Substitutions in an antibody Fv against a molybdopterin synthase subunit

Target, the molybdopterin synthase sulfur carrier subunit from Alteromonadaceae: MIKVLFFAQLRETLGTEQCEVELDSCTINELKQQLIQSQPEWQQALTQANLLVAVNQAMANGQTVVKAGDEVALFPPVTGG

Starting Fv: VH: QVQLKESGPGLVAPSQSLSITCTVSGFSLTSYPVNWVRQPPGKGLEWLGMIQYDGTTHYNSALKSRLSISKDNSKSQVFLKMNSLHTDDTARYYCARDYFRRLDYWGQGTTLTVSS VL: DIQMTQSPASLSASVGETVTITCRASGNYQELFAWYQQKQGKSPQLLVYYIDELADGVPSRFSGSGSGTQYSLKINSLQPEDFGSYYCQHTYENIWTFGGGTKLEIK

Folding the sequences together gives this model.
Amino acid sequence: MIKVLFFAQLRETLGTEQCEVELDSCTINELKQQLIQSQPEWQQALTQANLLVAVNQAMANGQTVVKAGDEVALFPPVTGG
Amino acid sequence: QVQLKESGPGLVAPSQSLSITCTVSGFSLTSYPVNWVRQPPGKGLEWLGMIQYDGTTHYNSALKSRLSISKDNSKSQVFLKMNSLHTDDTARYYCARDYFRRLDYWGQGTTLTVSS
Amino acid sequence: DIQMTQSPASLSASVGETVTITCRASGNYQELFAWYQQKQGKSPQLLVYYIDELADGVPSRFSGSGSGTQYSLKINSLQPEDFGSYYCQHTYENIWTFGGGTKLEIK
């Protein structure tokens, strides 16, 4: 299981604080697509430009590989920046 | 190795029903969705529908009333059924694996001819 | 449903030329765009996904780009093996849509 945490305005936009995904391994970009496949209404929020991501509390990007047992945090883009 | 192979009746009369089977190997149908795409002779690709890993289906709205997609996970088979065939349903029918929302592997396709 | 307009419908070019194929969606969505190549008598093959990522084994002379409603496939320095048909493909939620196709022929 990969644990996904949503922070700041993403929690309100998505209507939840977290979810779990049953995958062995994928990139962050692939993980976003898996989430959208399960929750199609999340597509706009999860594909917005400059969405911030951390893996196990370290800053990451869309190409970062995650595995079962990892924790992924998603943050909305920095305002003004 | 990921492979998909379509098999179907080849020739069917108008007003009859089509049944095509996609047999997959190298991945589990519980892990990845499968899409169906057709191509009439000399024409472009037309998406028909898909079945997700949990069995949820989505269809091309123009064809939805005539389509049914199902699967048997234990046999690694996906089924396409289309009712009330017309001659313009003549096409090559493909199944393809949906790998994180991209069609990375396609079968060779099977030709359906609808003719009396 | 999202409408897709792919242009041109056909294109003649010589080996060594650079060509661009475009695809427009009817709405402005942050979308998954992909490009598929289909050689005569063969199944389609994925070339580009997630707008600009090359599928495995695809030469770097292929590139995808775009945002909003407009997307492009660029082929630099055409090779003989590049002639065939090209299709853009868009996914919105769980609905898949193909462009009408571009037939790329040798001049």

The site was a mostly helical, glutamine-rich surface from N29 to T47, bordered by L23, C26, Q48 and Q63. H: and L: mark the antibody's heavy and light chains, each numbered sequentially, and unprefixed residues are the target's. All structures and binding effects were predicted from modelled interfaces, not measured.

1. The first design combined H:Y53S, H:D98S, H:F100L and L:Y92L. H:Y53 had hydrogen-bonded to S38 and H:D98 to Q37, H:F100 had covered L23, C26, E30 and Q34, and L:Y92 had grazed Q43. Predicted affinity decreased sharply, and no reliable pose emerged. Shortening several contacting side chains probably removed too much support.

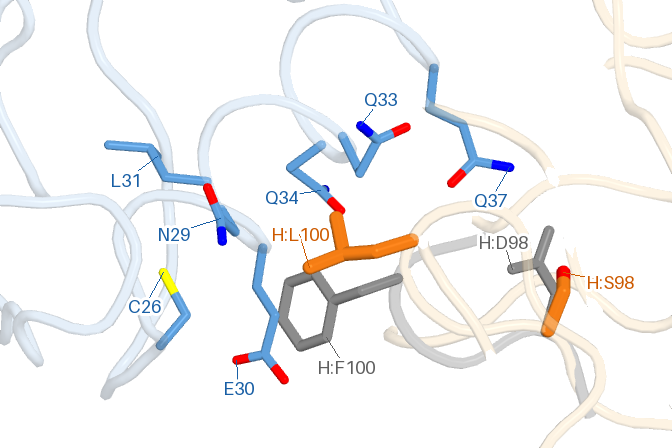
H:F100L and H:D98S overlaid on the earlier pose near E30, Q34 and Q37, with old side chains gray, new ones orange and target residues blue. Only one of the repeated predictions is pictured each time, with dashes for its possible hydrogen bonds; a bond that most other predictions lack is treated as absent in the text.

2. Next came H:Q52G, H:Y99M, H:R101T and L:E31W. H:Q52 had hydrogen-bonded to the Q37 backbone, H:R101 to Q33 and Q43, and L:E31 to Q43, while H:Y99 had brushed E30. The predicted loss was large, leaving the placement uncertain. Removing these polar partners together may have been responsible.

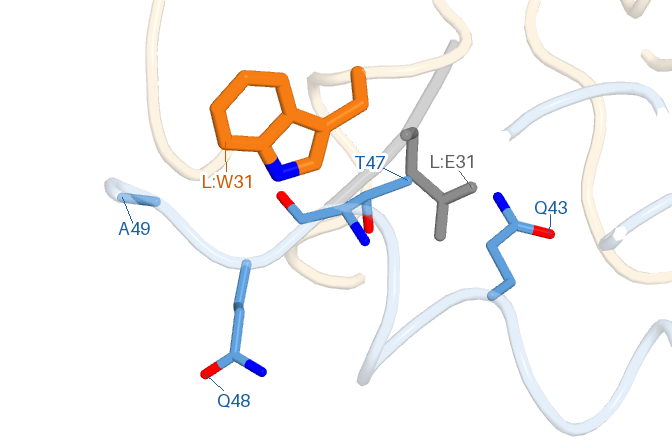
L:E31W overlaid on the earlier pose near Q43, T47 and Q48.

3. L:Y92L alone replaced the CDR-L3 tyrosine that skimmed Q43. It was predicted to improve binding and became the running best. Leucine made equally little contact, so the contacts left the gain unexplained.

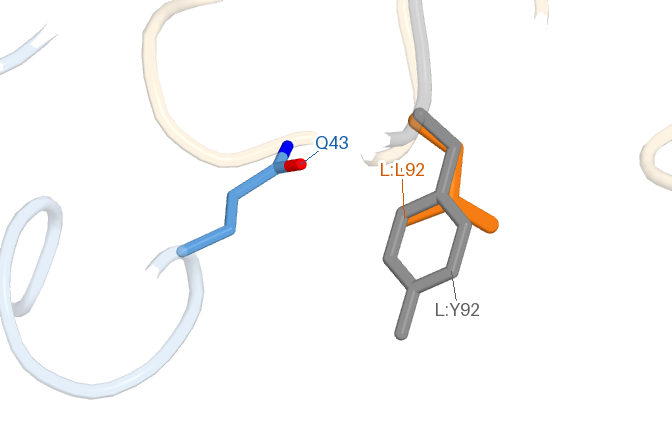
L:Y92L beside Q43.

4. L:N94M changed a CDR-L3 asparagine in faint contact with Q37 and P40. Predicted affinity increased, and the substitution was kept. Methionine packed against both residues, and H:R101 regained a hydrogen bond to Q43. The longer, nonpolar side chain plausibly covered the proline ring better.

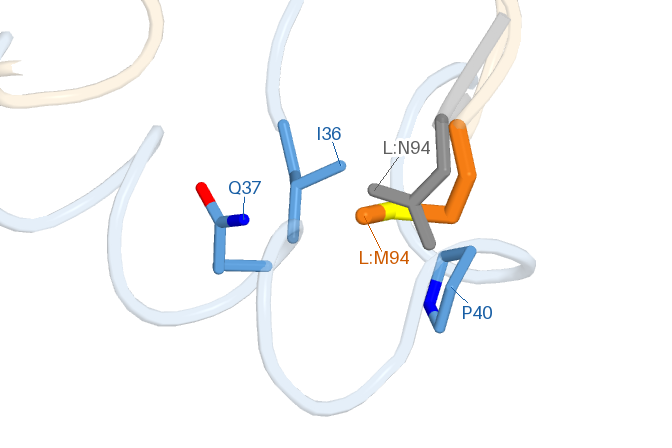
L:N94M with I36, Q37 and P40.

5. H:Y53R and H:R101Y were paired. H:Y53 had contacted Q37 and S38, while H:R101 had lain along Q33, I36 and Q37, hydrogen-bonding to Q33 and Q43. The design was predicted to bind far worse and had no dependable pose. A rigid ring may have fitted poorly in the arginine's place, though either substitution could have contributed.

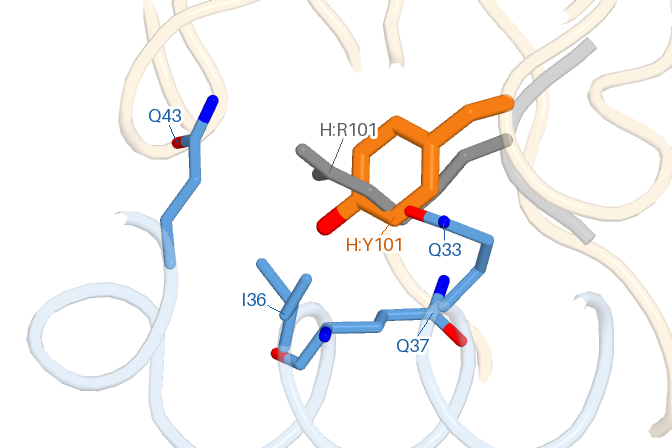
H:R101Y among Q33, I36, Q37 and Q43.

6. H:P33L and L:L32Y altered a CDR-H1 proline at the edge of Q37 and a CDR-L1 leucine resting on Q33. A large predicted loss followed, without a trustworthy pose. Tyrosine may have crowded the helix, or losing proline may have loosened CDR-H1.

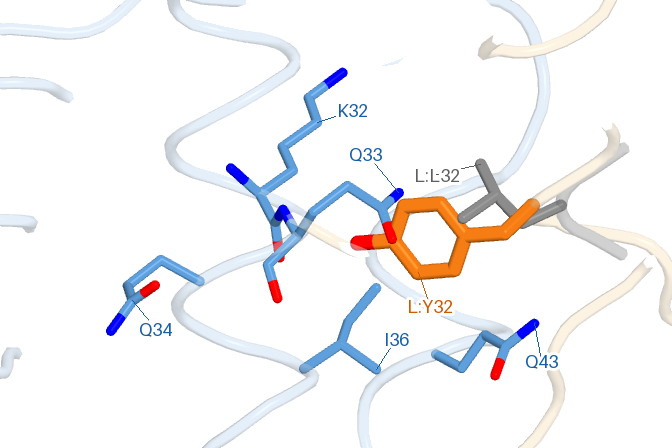
L:L32Y overlaid on the earlier pose near Q33, I36 and Q43.

7. This design carried H:Y53L, H:F100Y, L:L32F and L:Y50N. The old residues had lined the site, with H:Y53 at Q37 and S38, H:F100 around C26, L:L32 on Q33, and L:Y50 across N29, E30 and Q33. Predicted affinity decreased steeply. The Fv moved to another surface, with H:Y100 near F7 and E71, L:F32 on L52, M59 and F75, and L:N50 lacking a steady partner. The new contacts apparently could not replace the original fit.

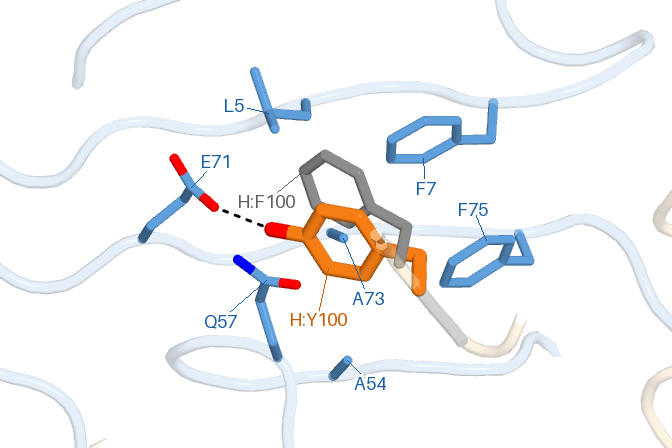
H:F100Y near F7, E71 and F75, with the old binder overlaid on the new pose.

8. H:Y53R, H:D98N, H:R101L and L:E93Y came together. H:Y53, H:D98 and H:R101 had all bordered Q37, and L:E93 had packed on P40 with its backbone bonded to Q43. The set was predicted to impair binding severely, and no convincing pose was found. Disturbing several neighbours of Q37 at once was a possible cause.

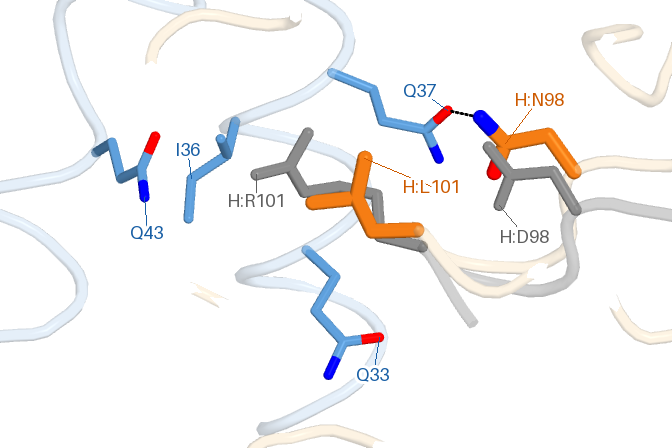
H:R101L and H:D98N near Q33, Q37 and Q43.

9. H:P33H, H:R101T, L:L92Q and L:M94A replaced light contacts with Q37 and Q43 at H:P33 and L:L92, the arginine's hydrogen bonds, and the methionine's packing on Q37 and P40. The design was predicted to bind much worse, with its pose unresolved. Threonine and alanine were perhaps too short to fill the vacated space.

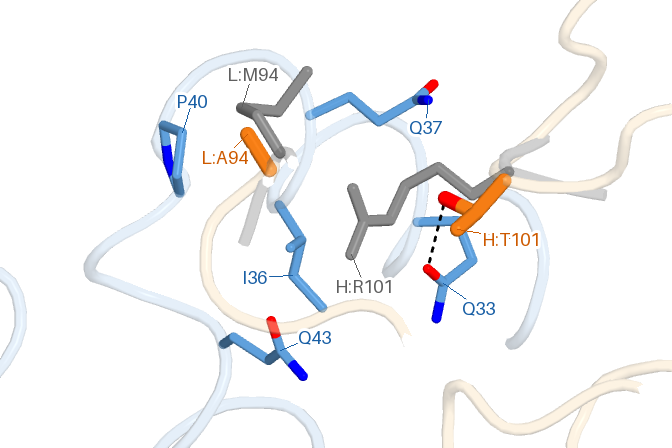
H:R101T and L:M94A near Q33, Q37 and P40.

10. L:Q30N shortened the CDR-L1 glutamine lying against T47 and Q48. Predicted affinity decreased greatly, and the pose became unreliable. The amide remained, so its reach may have mattered in this version of the loop.

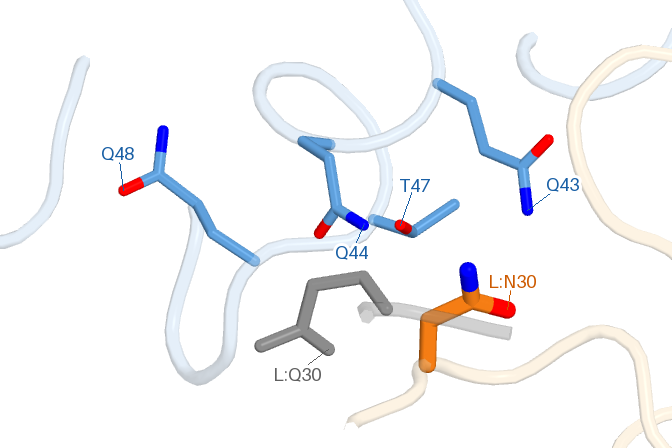
L:Q30N near Q44, T47 and Q48.

11. H:R101L, L:E31T, L:L92S and L:M94L changed the arginine bonded to Q33 and Q43, two residues grazing Q43, and the methionine on Q37 and P40. The result was a predicted loss. Both new leucines preserved their predecessors' packing, and H:D98 hydrogen-bonded to Q37. However, H:L101 could not form the arginine's hydrogen bonds, which may explain part of the decline.

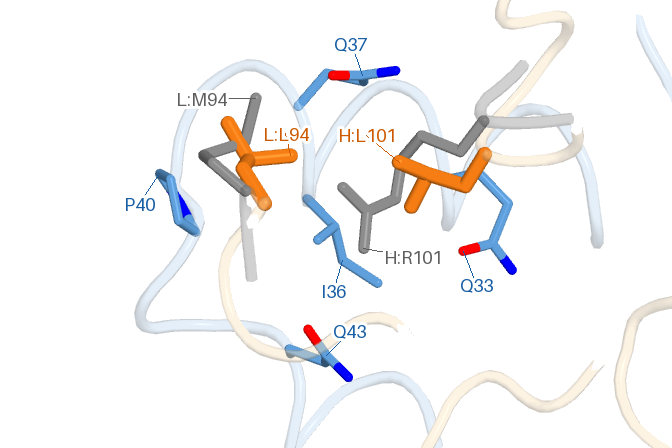
H:R101L and L:M94L with Q33, Q37, P40 and Q43.

12. H:R101F alone put a ring where arginine had met Q33, I36, Q37 and Q43. It was predicted to impair binding heavily, and no credible pose remained. Phenylalanine was probably too broad and rigid here, and it offered the glutamines no hydrogen bonds.

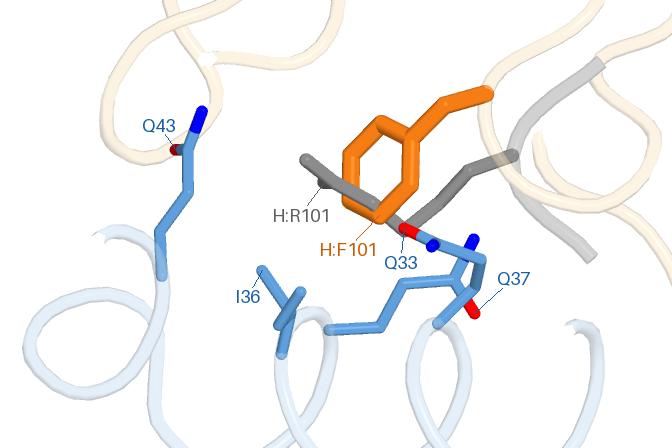
H:R101F among Q33, I36, Q37 and Q43.

13. H:F100K and L:E53G replaced the ring over L23, C26, E30 and Q34 and the CDR-L2 glutamate hydrogen-bonded to N29. A large predicted loss came with an uncertain pose. Lysine might have paired with E30, but likely covered L23 and C26 poorly, while glycine had no side chain for N29.

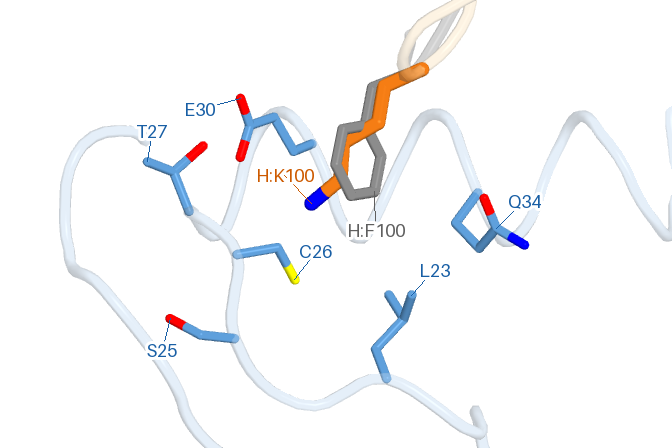
H:F100K overlaid on the earlier pose near L23, C26, E30 and Q34.

14. L:Q30N was combined with L:L32I, at positions that had touched T47 and Q48, and Q33, respectively. Predicted affinity increased, making this the running best. L:N30 hydrogen-bonded through its backbone to Q43 and also bonded to the Q44 backbone, L:I32 packed on Q33, Q43 and T47, and H:D98 bonded to Q37. Given design 10, the asparagine's fit depended on the isoleucine, whose branching may have reseated the loop. L:L32I was never tried alone.

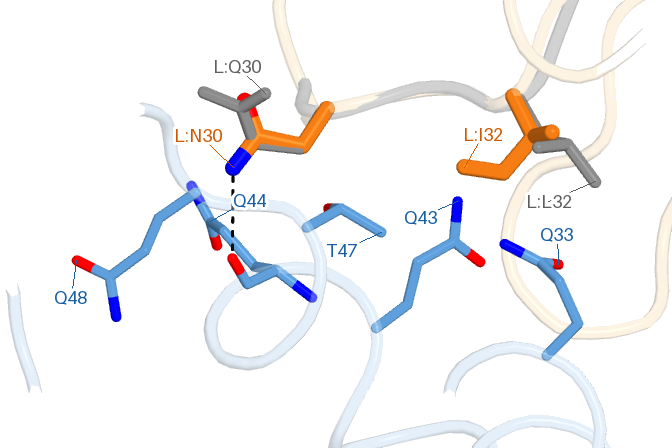
L:Q30N and L:L32I with Q33, Q43, Q44 and T47.

15. H:R101Q, L:E31L, L:T91I and L:M94N followed. H:R101 had bonded to Q33 and Q43, L:E31 had skimmed Q43, the L:T91 backbone had bonded to Q43, and L:M94 had rested on P40. The design was predicted to bind better, and all four were carried forward. H:Q101 kept the Q33 hydrogen bond, L:I91 kept the backbone bond, and L:N94 now bonded to the Q37 backbone while packing on Q37 and P40. L:Y29 met Q44, and L:N30 took over T47 from L:I32. Neutral amides seemingly suited this surface, but no substitution could be credited individually.

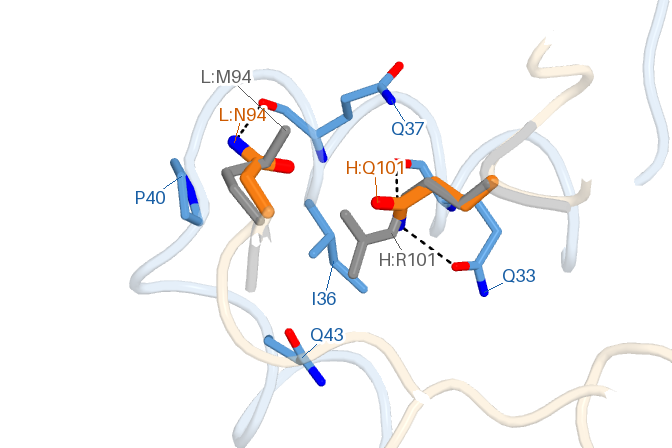
H:R101Q and L:M94N with Q33, Q37, P40 and Q43.

16. L:L31I swapped isomers at a position with only a glancing contact to Q43. Predicted affinity was essentially unchanged, and the running best stayed. Isoleucine hardly reached Q43 either, suggesting that the branching mattered little there.

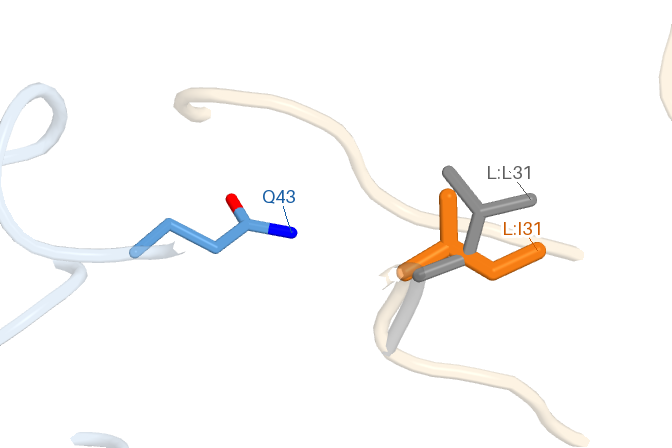
L:L31I beside Q43.

17. H:P33N, L:I32L, L:I91T and L:E93Y were applied together. H:P33 had brushed Q37, L:I32 had packed on Q33, I36 and Q43, and L:I91 and L:E93 had made backbone bonds to Q43, the latter also touching P40. Predicted affinity decreased substantially. The backbone bonds survived and H:N33 bonded to Q37, but H:Q52 and H:D98 lost their bonds to that residue. L:L32 left I36 and Q43 for T47, and H:Q101 stopped packing on Q33. Restoring leucine alongside L:N30 may have contributed, echoing design 10.

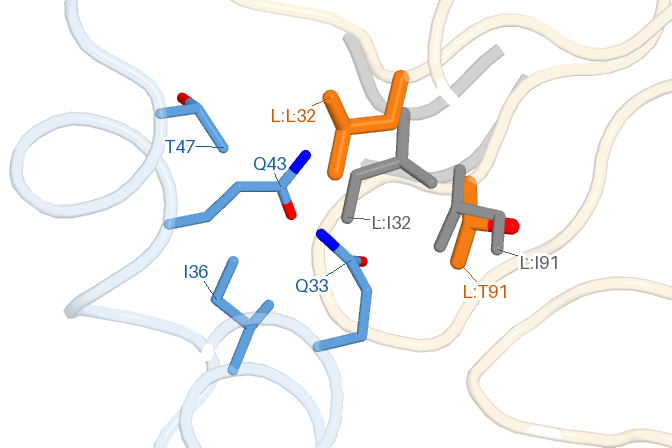
L:I32L and L:I91T with Q33, I36, Q43 and T47.

Design 15 was the overall best, with a confidently modelled interface and a large predicted gain over the start. Its net substitutions were H:R101Q, L:Q30N, L:E31L, L:L32I, L:T91I and L:Y92L, since position L:94 had returned to asparagine.

Final Fv: VH: QVQLKESGPGLVAPSQSLSITCTVSGFSLTSYPVNWVRQPPGKGLEWLGMIQYDGTTHYNSALKSRLSISKDNSKSQVFLKMNSLHTDDTARYYCARDYFQRLDYWGQGTTLTVSS VL: DIQMTQSPASLSASVGETVTITCRASGNYNLIFAWYQQKQGKSPQLLVYYIDELADGVPSRFSGSGSGTQYSLKINSLQPEDFGSYYCQHILENIWTFGGGTKLEIK

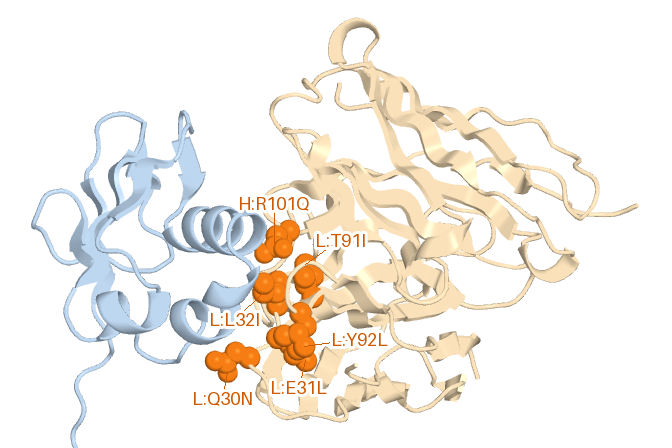
The final complex, with the target pale blue, the Fv pale orange and side chains differing from the start as orange spheres.

The predictions favored hydrogen-bond partners for the target's glutamines: H:Q52, H:D98 and L:N94 around Q37, a flexible polar residue at H:101 for Q33, and the backbones of L:N30, L:I91 and L:E93 for Q43. They favored L:N30 paired with L:I32, and leucine over tyrosine at L:92. Methionine or asparagine could cover P40 from L:94, depending on the surrounding residues.

The best design also retained the rings of H:F100 over L23 and C26 and L:Y50 over N29, E30 and Q33, the H:R102 salt bridge to E30, and L:E53 bonded to N29 and Q63, although none was tested singly. The predictions argued against an aromatic ring at H:101 and against shortening L:Q30 alone. Rings at L:32 and replacements of H:P33 or H:Y53 appeared only in combinations with large predicted losses, so the case against them was less direct.